User: The target is an AIDA repeat-containing protein from Escherichia coli.

Target sequence: GDQTVHGHALDTTLNGGYQYVHNGGTASGTVVNSDGWQIIKEGGLADFTTVNQKGKLQVNAGGTATNVPLKQGGALVTSTAATVLGSNRLGNFSVENGMADNVVLENGGRLDVLSGHTATNTHVDEGGTLDVRSGGTATTVSMRAGSVLLADSGASISGHYDDGGMFSIGDGRAAGLTLGTGSVFTLQEGDSTRDTTVNGGQLTAHGGTLEGTTTLNNGATLTLSGKTVNNDTLTIREGDALLQGGSLTGNGSVE

Starting binder sequence: MDEDDKQFFAELEAIIEQFRIRMFGLFGLSDVDTPKQRERFLKRLQDLINEFLNKLEKLIEKR

Co-folded model of the target and the binder:
């Protein structure tokens, strides 16, 4: 069943169902088990919430959750406008004052990094989503298989994949991207990519510059609809380069 | 299906998927208990819809 808290709740156990902590309400010692959801609304407060495997803690903008043990397989859903302090499998994590640090996102977990806010050491594991808005910054992002990264134009992101490959997005440059099946990256005129691996995904260029080695693998597609310059190596192992009113020029090579 | 169609629908799919993810985020993380909260929500919803429509317009113009 569901619980709505406008006053004080103590030692609630959620085995499925929802606990909503409203403005001015408090919850202490809540245990969130499989299919349970604790939702901390604007002005709500939770302390000592334990999130077990398949449990979910959501903290909305202006909500506060402190002393949160987030167990492996548990989901944290929040934004940089919330306050969340706790621990996860990697140590202490925090979201406060527009800054997130050491947050683990998995199994439906989500972090929205708002304009002017920052995130450091974000771990985006299977089923996790990191969404960085224009003017937001995320550094030292760890991307694992099954994770989702969204970025507005104007977002600044840097991080790495499981194999140690580094990537960055910002200031009209995208370096080290790996585009798997279903992923599409669009290169605009005046912008550049460097060392892009298209592994089943798609790279669409409306101009701009390809730097370093660009590799097409596993049925990947490079589509050219503007005057794109290749300054280094374009390697096509298993994929296609398509001209759709554009051209590929420059001093680089195509192999 | 030819390669022009393949590319168009791949870009369309990406636009739709981003919109879906952001819509779920907006509805899930928004409080709508007070008139002020509802006003903020509706403004953000309109912005998200406009962003989506702008991306679709640019995609159609390239076809």
């Amino acid at each position: 069943g569901d619980q709505t808290v406008h006053g004080h709740a103590l030692d609630t156990t959620l085995n499925g169902g929802y606990q909503y902590v409203h403005n001015g309400g408090t919850a202490s010692g809540t245990v969130v088990n499989s299919d349970g959801w604790q939702i901390i609304k604007e002005g709500g407060l939770a302390d000592f919430t334990t999130v077990n495997q398949k449990g979910k803690l959501q903290v909305n903008a202006g909500g506060t959750a402190t002393n949160v043990p987030l167990k492996q397989g548990g989901a944290l859903v929040t934004s940089t406008a919330a306050t969340v302090l706790g621990s996860n499998r990697l140590g202490n994590f925090s979201v406060e004052n527009g800054m997130a640090d050491n947050v683990v996102l998995e199994n439906g977990g989500r972090l929205d990094v708002l304009s002017g806010h920052t995130a450091t050491n974000t771990h985006v594991d299977e089923g996790g989503t990191l969404d960085v808005r224009s003017g937001g910054t995320a550094t030292t992002v760890s991307m694992r298989a099954g994770s989702v990264l969204l970025a507005d134009s104007g977002a600044s992101i840097s991080g790495h994949y499981d194999d140690g490959g580094m990537f960055s997005i910002g200031d009209g440059r995208a370096a080290g991207l790996t585009l798997g099946t279903g992923s599409v990256f669009t290169l605009q005129e005046g912008d550049s990519t460097r060392d892009t691996t298209v592994n089943g995904g798609q790279l669409t260029a409306h101009g701009g510059t390809l730097e370093g080695t660009t590799t097409l693998n596993n049925g990947a597609t490079l589509t050219l609809s503007g005057k794109t310059v290749n300054n280094d190596t374009l390697t096509i192992r298993e994929g296609d380069a398509l001209l759709q009113g554009g051209s590929l020029t420059g001093n680089g090579s195509v192999e | 299906m030819d390669e022009d169609d393949k590319q168009f629908f791949a870009e369309l799919e990406a636009i739709i998927e981003q919109f879906r993810i952001r819509m779920f985020g907006l509805f899930g993380l928004s409080d709508v208990d007070t008139p002020k909260q509802r006003e903020r929500f509706l403004k953000r919803l309109q912005d998200l819809i406009n962003e989506f429509l702008n991306k679709l317009e640019k995609l159609i113009e390239k076809r």

All structures and binding outcomes here are computed predictions, not measurements.

The first round is Q18→R, in the binder's first helix, where Q18 rests against target L150. For binding, is this an upgrade or a downgrade?

Model: A predicted upgrade, making this the best design so far. R18 hydrogen-bonds to the backbone of target A151 and forms a salt bridge with D152. Its length and positive charge probably suit this acidic loop.

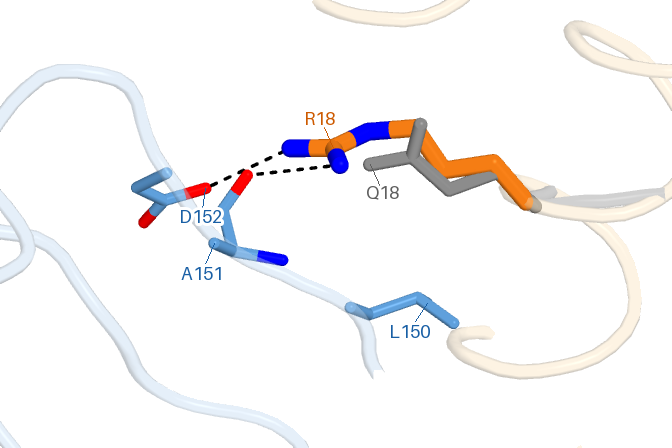
Q18→R beside target L150, A151 and D152, with the old side chain gray, the new one orange and target residues blue. The close-ups each come from a single predicted structure, whose polar contacts are dashed; the text goes by what most predictions agree on, which may be fewer bonds.

User: Would Q7→I with L29→D hurt the binder's grip? In the first helix, Q7 hydrogen-bonds to target T223 and touches L242, while L29 lies against target Q58, V77 and T78.

Model: Yes, predicted binding weakens, so both are dropped. I7 touches target T221, T223 and L242. D29 gains hydrogen bonds and a salt bridge to target R110, but sits near negative D112. Losing leucine's hydrophobic contact may matter, though neither swap is isolated.

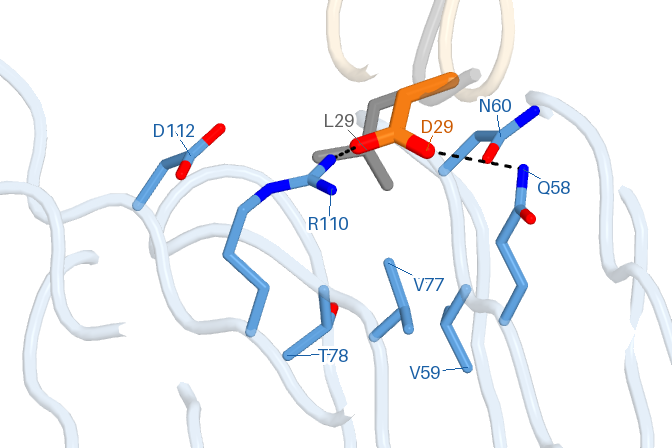
L29→D among target Q58, V77, T78, R110 and D112.

User: Choose one label for R18→Y, replacing the arginine bonded to target A151 and D152: beneficial, detrimental or neutral.

Model: Detrimental in the predictions, so R18 stays. Tyrosine leans on target L150, as glutamine did, and loses both bonds. Reaching the loop with a positive charge appears worth more than covering that leucine.

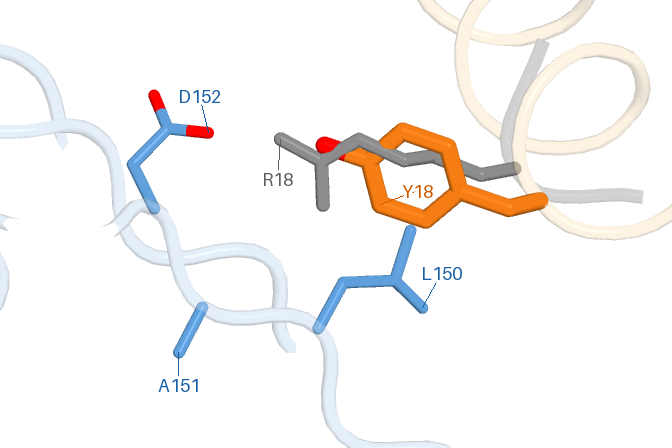
R18→Y near target L150, A151 and D152.

User: Would E3→Q with K62→R help or hurt? E3, in the first helix, touches target L242 near negative D240. K62, in the second, contacts target H206.

Model: They are predicted to help, and both join the best design so far. Q3 still touches target L242 without the charge repulsion, and R62 adds a hydrogen bond to target H206. Either could explain the gain.

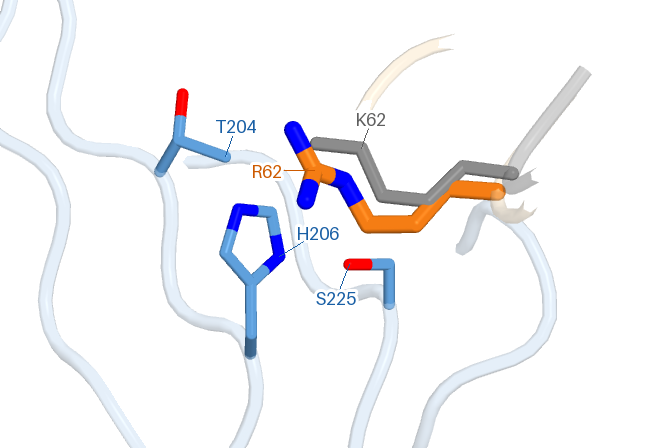
K62→R near target T204, H206 and S225.

User: Is I21→L with D31→Y an upgrade or a downgrade? First-helix I21 touches target L150, and its backbone hydrogen-bonds to R110. Loop residue D31 forms a salt bridge with target K41 and hydrogen-bonds to N60 and the E42 backbone.

Model: A large predicted downgrade, and neither is kept. The model cannot place this binder reliably. A bulky, uncharged ring may disrupt D31's polar network, but the leucine could contribute too.

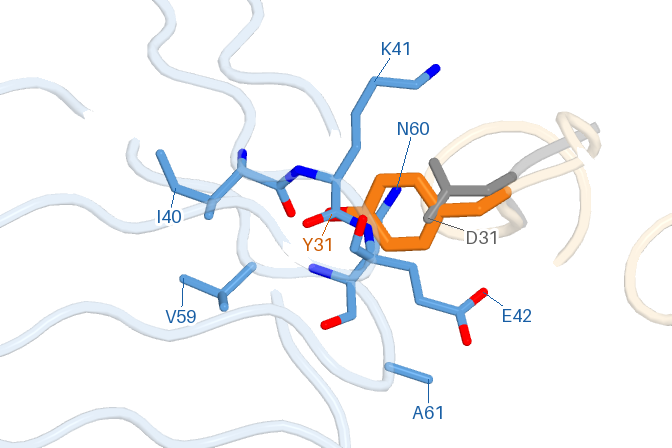
D31→Y overlaid on the earlier design's pose, near target K41, E42 and N60.

User: Would E11→I with D33→V hurt the grip? First-helix E11 hydrogen-bonds to target T204, and loop residue D33 makes a salt bridge with target K41.

Model: Yes, predicted binding weakens sharply, so both are discarded. No trustworthy bound arrangement emerges. Neither hydrophobic side chain can make its predecessor's polar bond, and either loss might be responsible.

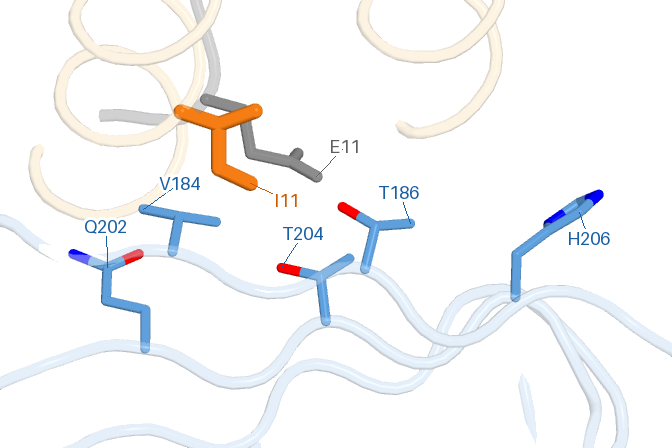
E11→I near target V184, Q202, T204 and H206.

User: Is E11→D alone, shortening the side chain that meets target T204, beneficial, detrimental or neutral?

Model: Detrimental, the model predicts, so E11 remains. D11 only grazes target Q202, T204 and Q244. With the charge unchanged, the shorter reach is the likely cause.

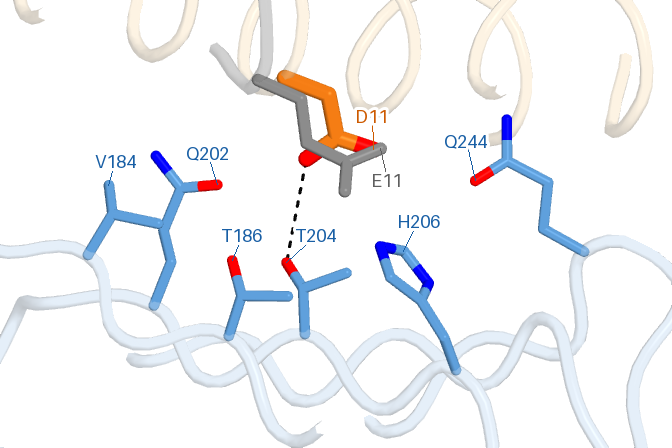
E11→D near target Q202, T204 and Q244.

User: Would R63→Y help or hurt? R63, the binder's last residue, has no lasting contact with the target.

Model: It is expected to hurt and is not kept. Y63 meets target Q244, but binder Q7 loses contact with target Q202, and binder E11 loses its hydrogen bond to target T204. The ring may nudge the first helix out of place.

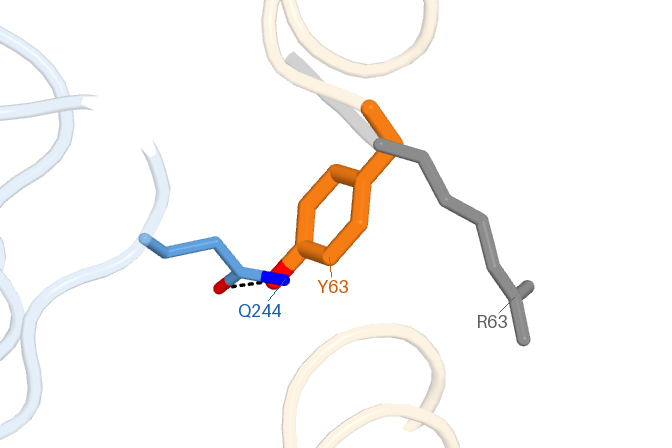
R63→Y beside target Q244.

User: Is D31→E an upgrade or a downgrade? It lengthens the loop residue bonded to target K41, E42 and N60.

Model: A large downgrade in predicted binding, so D31 stays. E31 keeps the hydrogen bonds to target N60 and the E42 backbone, but loses the K41 salt bridge. One extra methylene probably misplaces the charge.

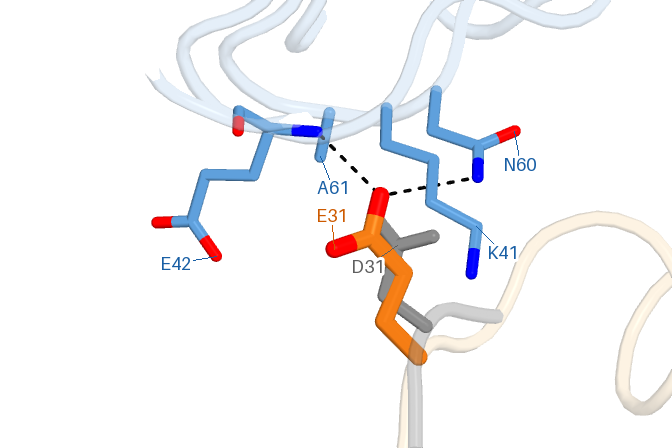
D31→E among target K41, E42, N60 and A61.

User: Would D33→I with E51→L hurt the grip? D33 pairs with target K41, while E51, in the second helix, lies near the like charge of target D152.

Model: Yes, severely in the predictions, and both are dropped. The binder's placement becomes uncertain. Any relief of repulsion may be outweighed by losing D33's salt bridge, though the swaps cannot be separated.

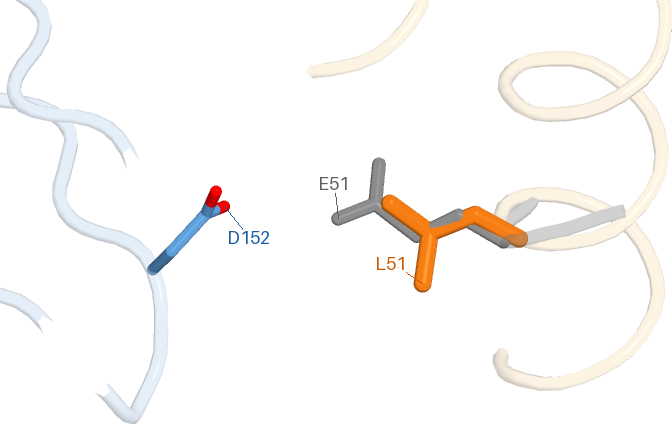
E51→L overlaid on the earlier design's pose, near target D152.

User: Choose a label for D4→K with Q7→A: beneficial, detrimental or neutral. In the first helix, D4 just brushes target Q244, and Q7 hydrogen-bonds to target Q202, T221 and T223.

Model: Beneficial, as modelled, and both enter the best design so far. K4 hydrogen-bonds to the target's L243 backbone and rests against Q244. A7 bonds to target Q202 through its own backbone, while binder E11 loses its bond to target T204. Lysine's reach or alanine's small size may seat the helix better.

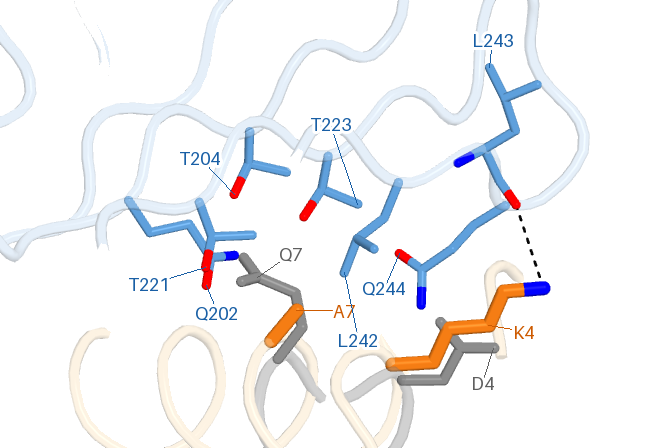
D4→K and Q7→A near target Q202, T223, L243 and Q244.

User: Would I21→M with D33→E help or hurt? I21 contacts target L150 and R110, and D33 pairs with target K41.

Model: They hurt predicted binding greatly, so neither is kept. M21 retains its contacts and adds target V148. E33 keeps the salt bridge and adds a hydrogen bond to target H22. These contacts do not explain the drop.

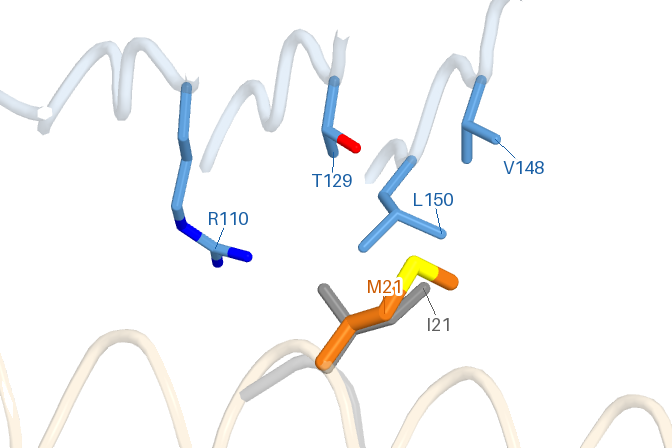
I21→M near target R110, V148 and L150.

User: Is E17→L an upgrade or a downgrade? E17 sits in the first helix without consistently touching the target.

Model: A predicted downgrade, so E17 stays. Leucine finds no stable partner either, leaving no contact change to explain the result.

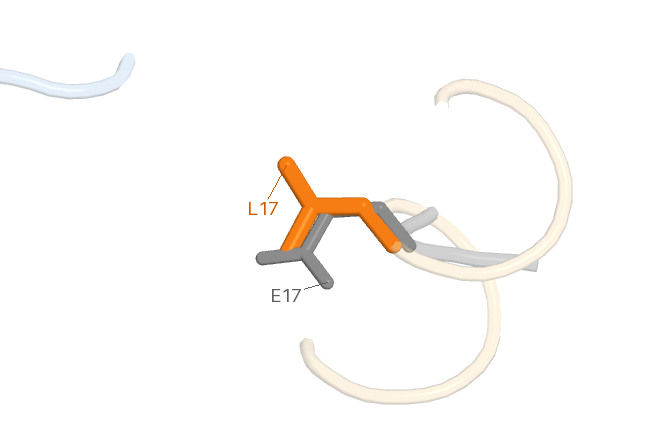
E17→L, with no target residue close enough to draw.

User: Would D31→K hurt the grip? It reverses the charge that pairs with target K41, near E42 and N60.

Model: Yes, predicted binding falls steeply, and D31 is retained. The model finds no dependable placement. Lysine could complement target E42, but would repel K41. Together with the glutamate result, this suggests the site needs both negative charge and a short side chain.

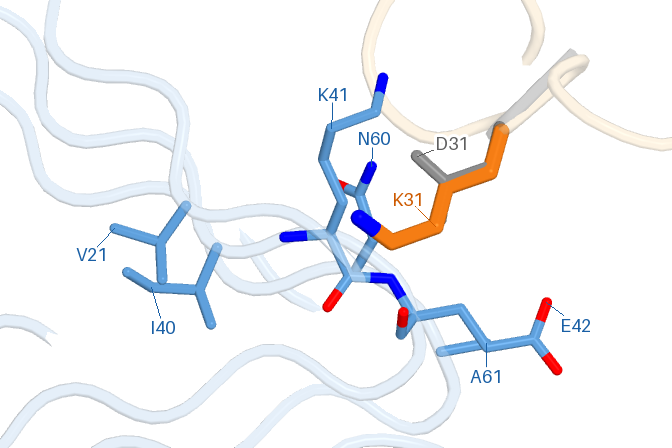
D31→K overlaid on the earlier design's pose, near target K41, E42 and N60.

User: Is G28→L with R63→Y beneficial, detrimental or neutral? First-helix G28 hydrogen-bonds through its backbone to target Q58, and R63 has no regular partner.

Model: Neutral in the predictions, so the best design so far is unchanged. L28 keeps the backbone bond and touches target W37. Y63 skims target Q244, and binder A7 loses its bond to target Q202. Gains and losses may cancel.

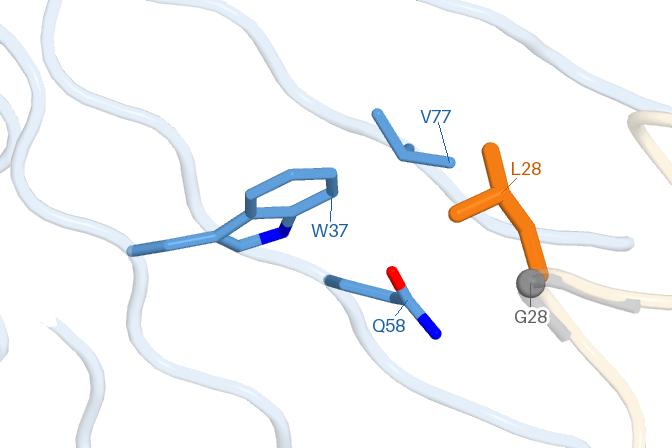
G28→L near target W37, Q58 and V77.

User: Would R22→W help or hurt? First-helix R22 forms salt bridges with target D131 and D152 and touches L150, close to positive R133.

Model: It is predicted to hurt badly, so R22 stays. No reliable complex emerges. Tryptophan cannot pair with the aspartates, and its rigid bulk probably fits poorly between them.

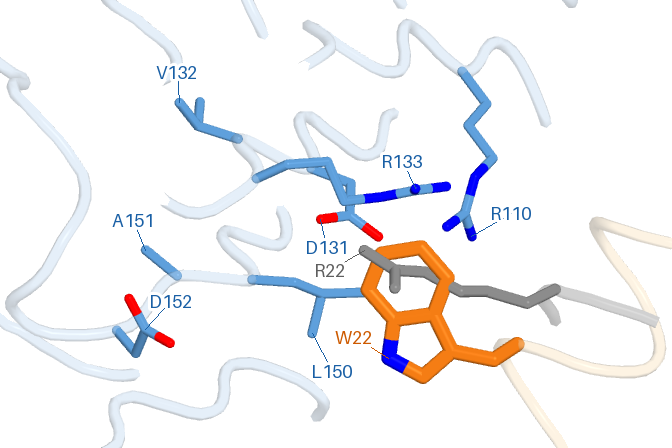
R22→W near target D131, R133, L150 and D152.

User: Is E11→D with E17→L an upgrade or a downgrade? E11 now only brushes target V184, T186, Q202, T204 and H206, while E17 has no steady partner.

Model: A large predicted downgrade, and both are dropped. D11 hydrogen-bonds to target T204, and L17 grazes target G182. However, binder Q3, K4 and A7 lose contacts with target D240, Q244 and Q202, respectively. The helix may shift to accommodate the shorter acid, although each swap also lowered predicted binding alone.

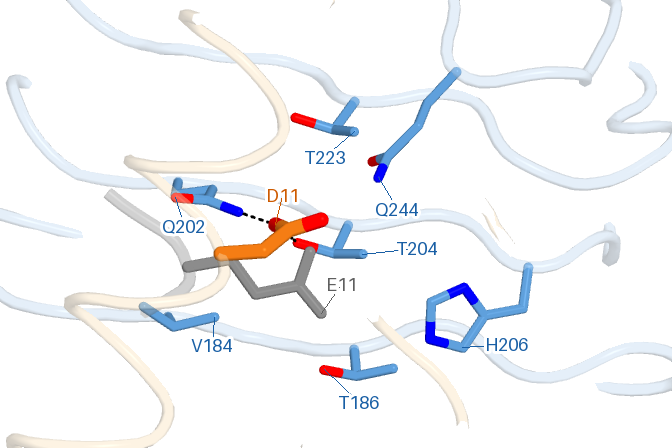
E11→D near target Q202, T204, H206 and Q244.

User: Which design is best overall, and what does this target want from a binder?

Model: The best carries E3→Q, D4→K, Q7→A, Q18→R and K62→R, and is predicted to bind far better than the start.

Final binder sequence: MDQKDKAFFAELEAIIERFRIRMFGLFGLSDVDTPKQRERFLKRLQDLINEFLNKLEKLIERR

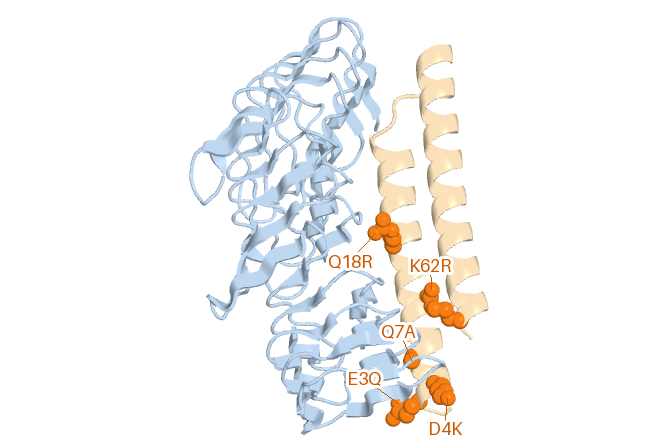
The final complex, with the target pale blue, the binder pale orange and side chains that differ from the start as orange spheres.

The predictions favor well-placed charges. Single swaps give the clearest support for arginines at binder positions 18 and 22, facing the target's acidic D131 and D152 patch, and for aspartate at binder position 31, beside target K41 and N60. They also favor keeping binder E11 and E17.

Paired swaps give less certain support for binder D33 at target K41, and for hydrophobic binder I21 and L29 against target L150 and V77. They also favor neutral Q3, long positive K4 and small A7 along the target's Q202 and D240 to Q244 surface, with binder R62 at target H206.

The predictions argue against aromatic rings at binder positions 18 and 22, a longer or positive side chain at 31, and a shorter acid at 11. Extra contacts alone are no sign of better predicted binding, especially when they displace existing ones.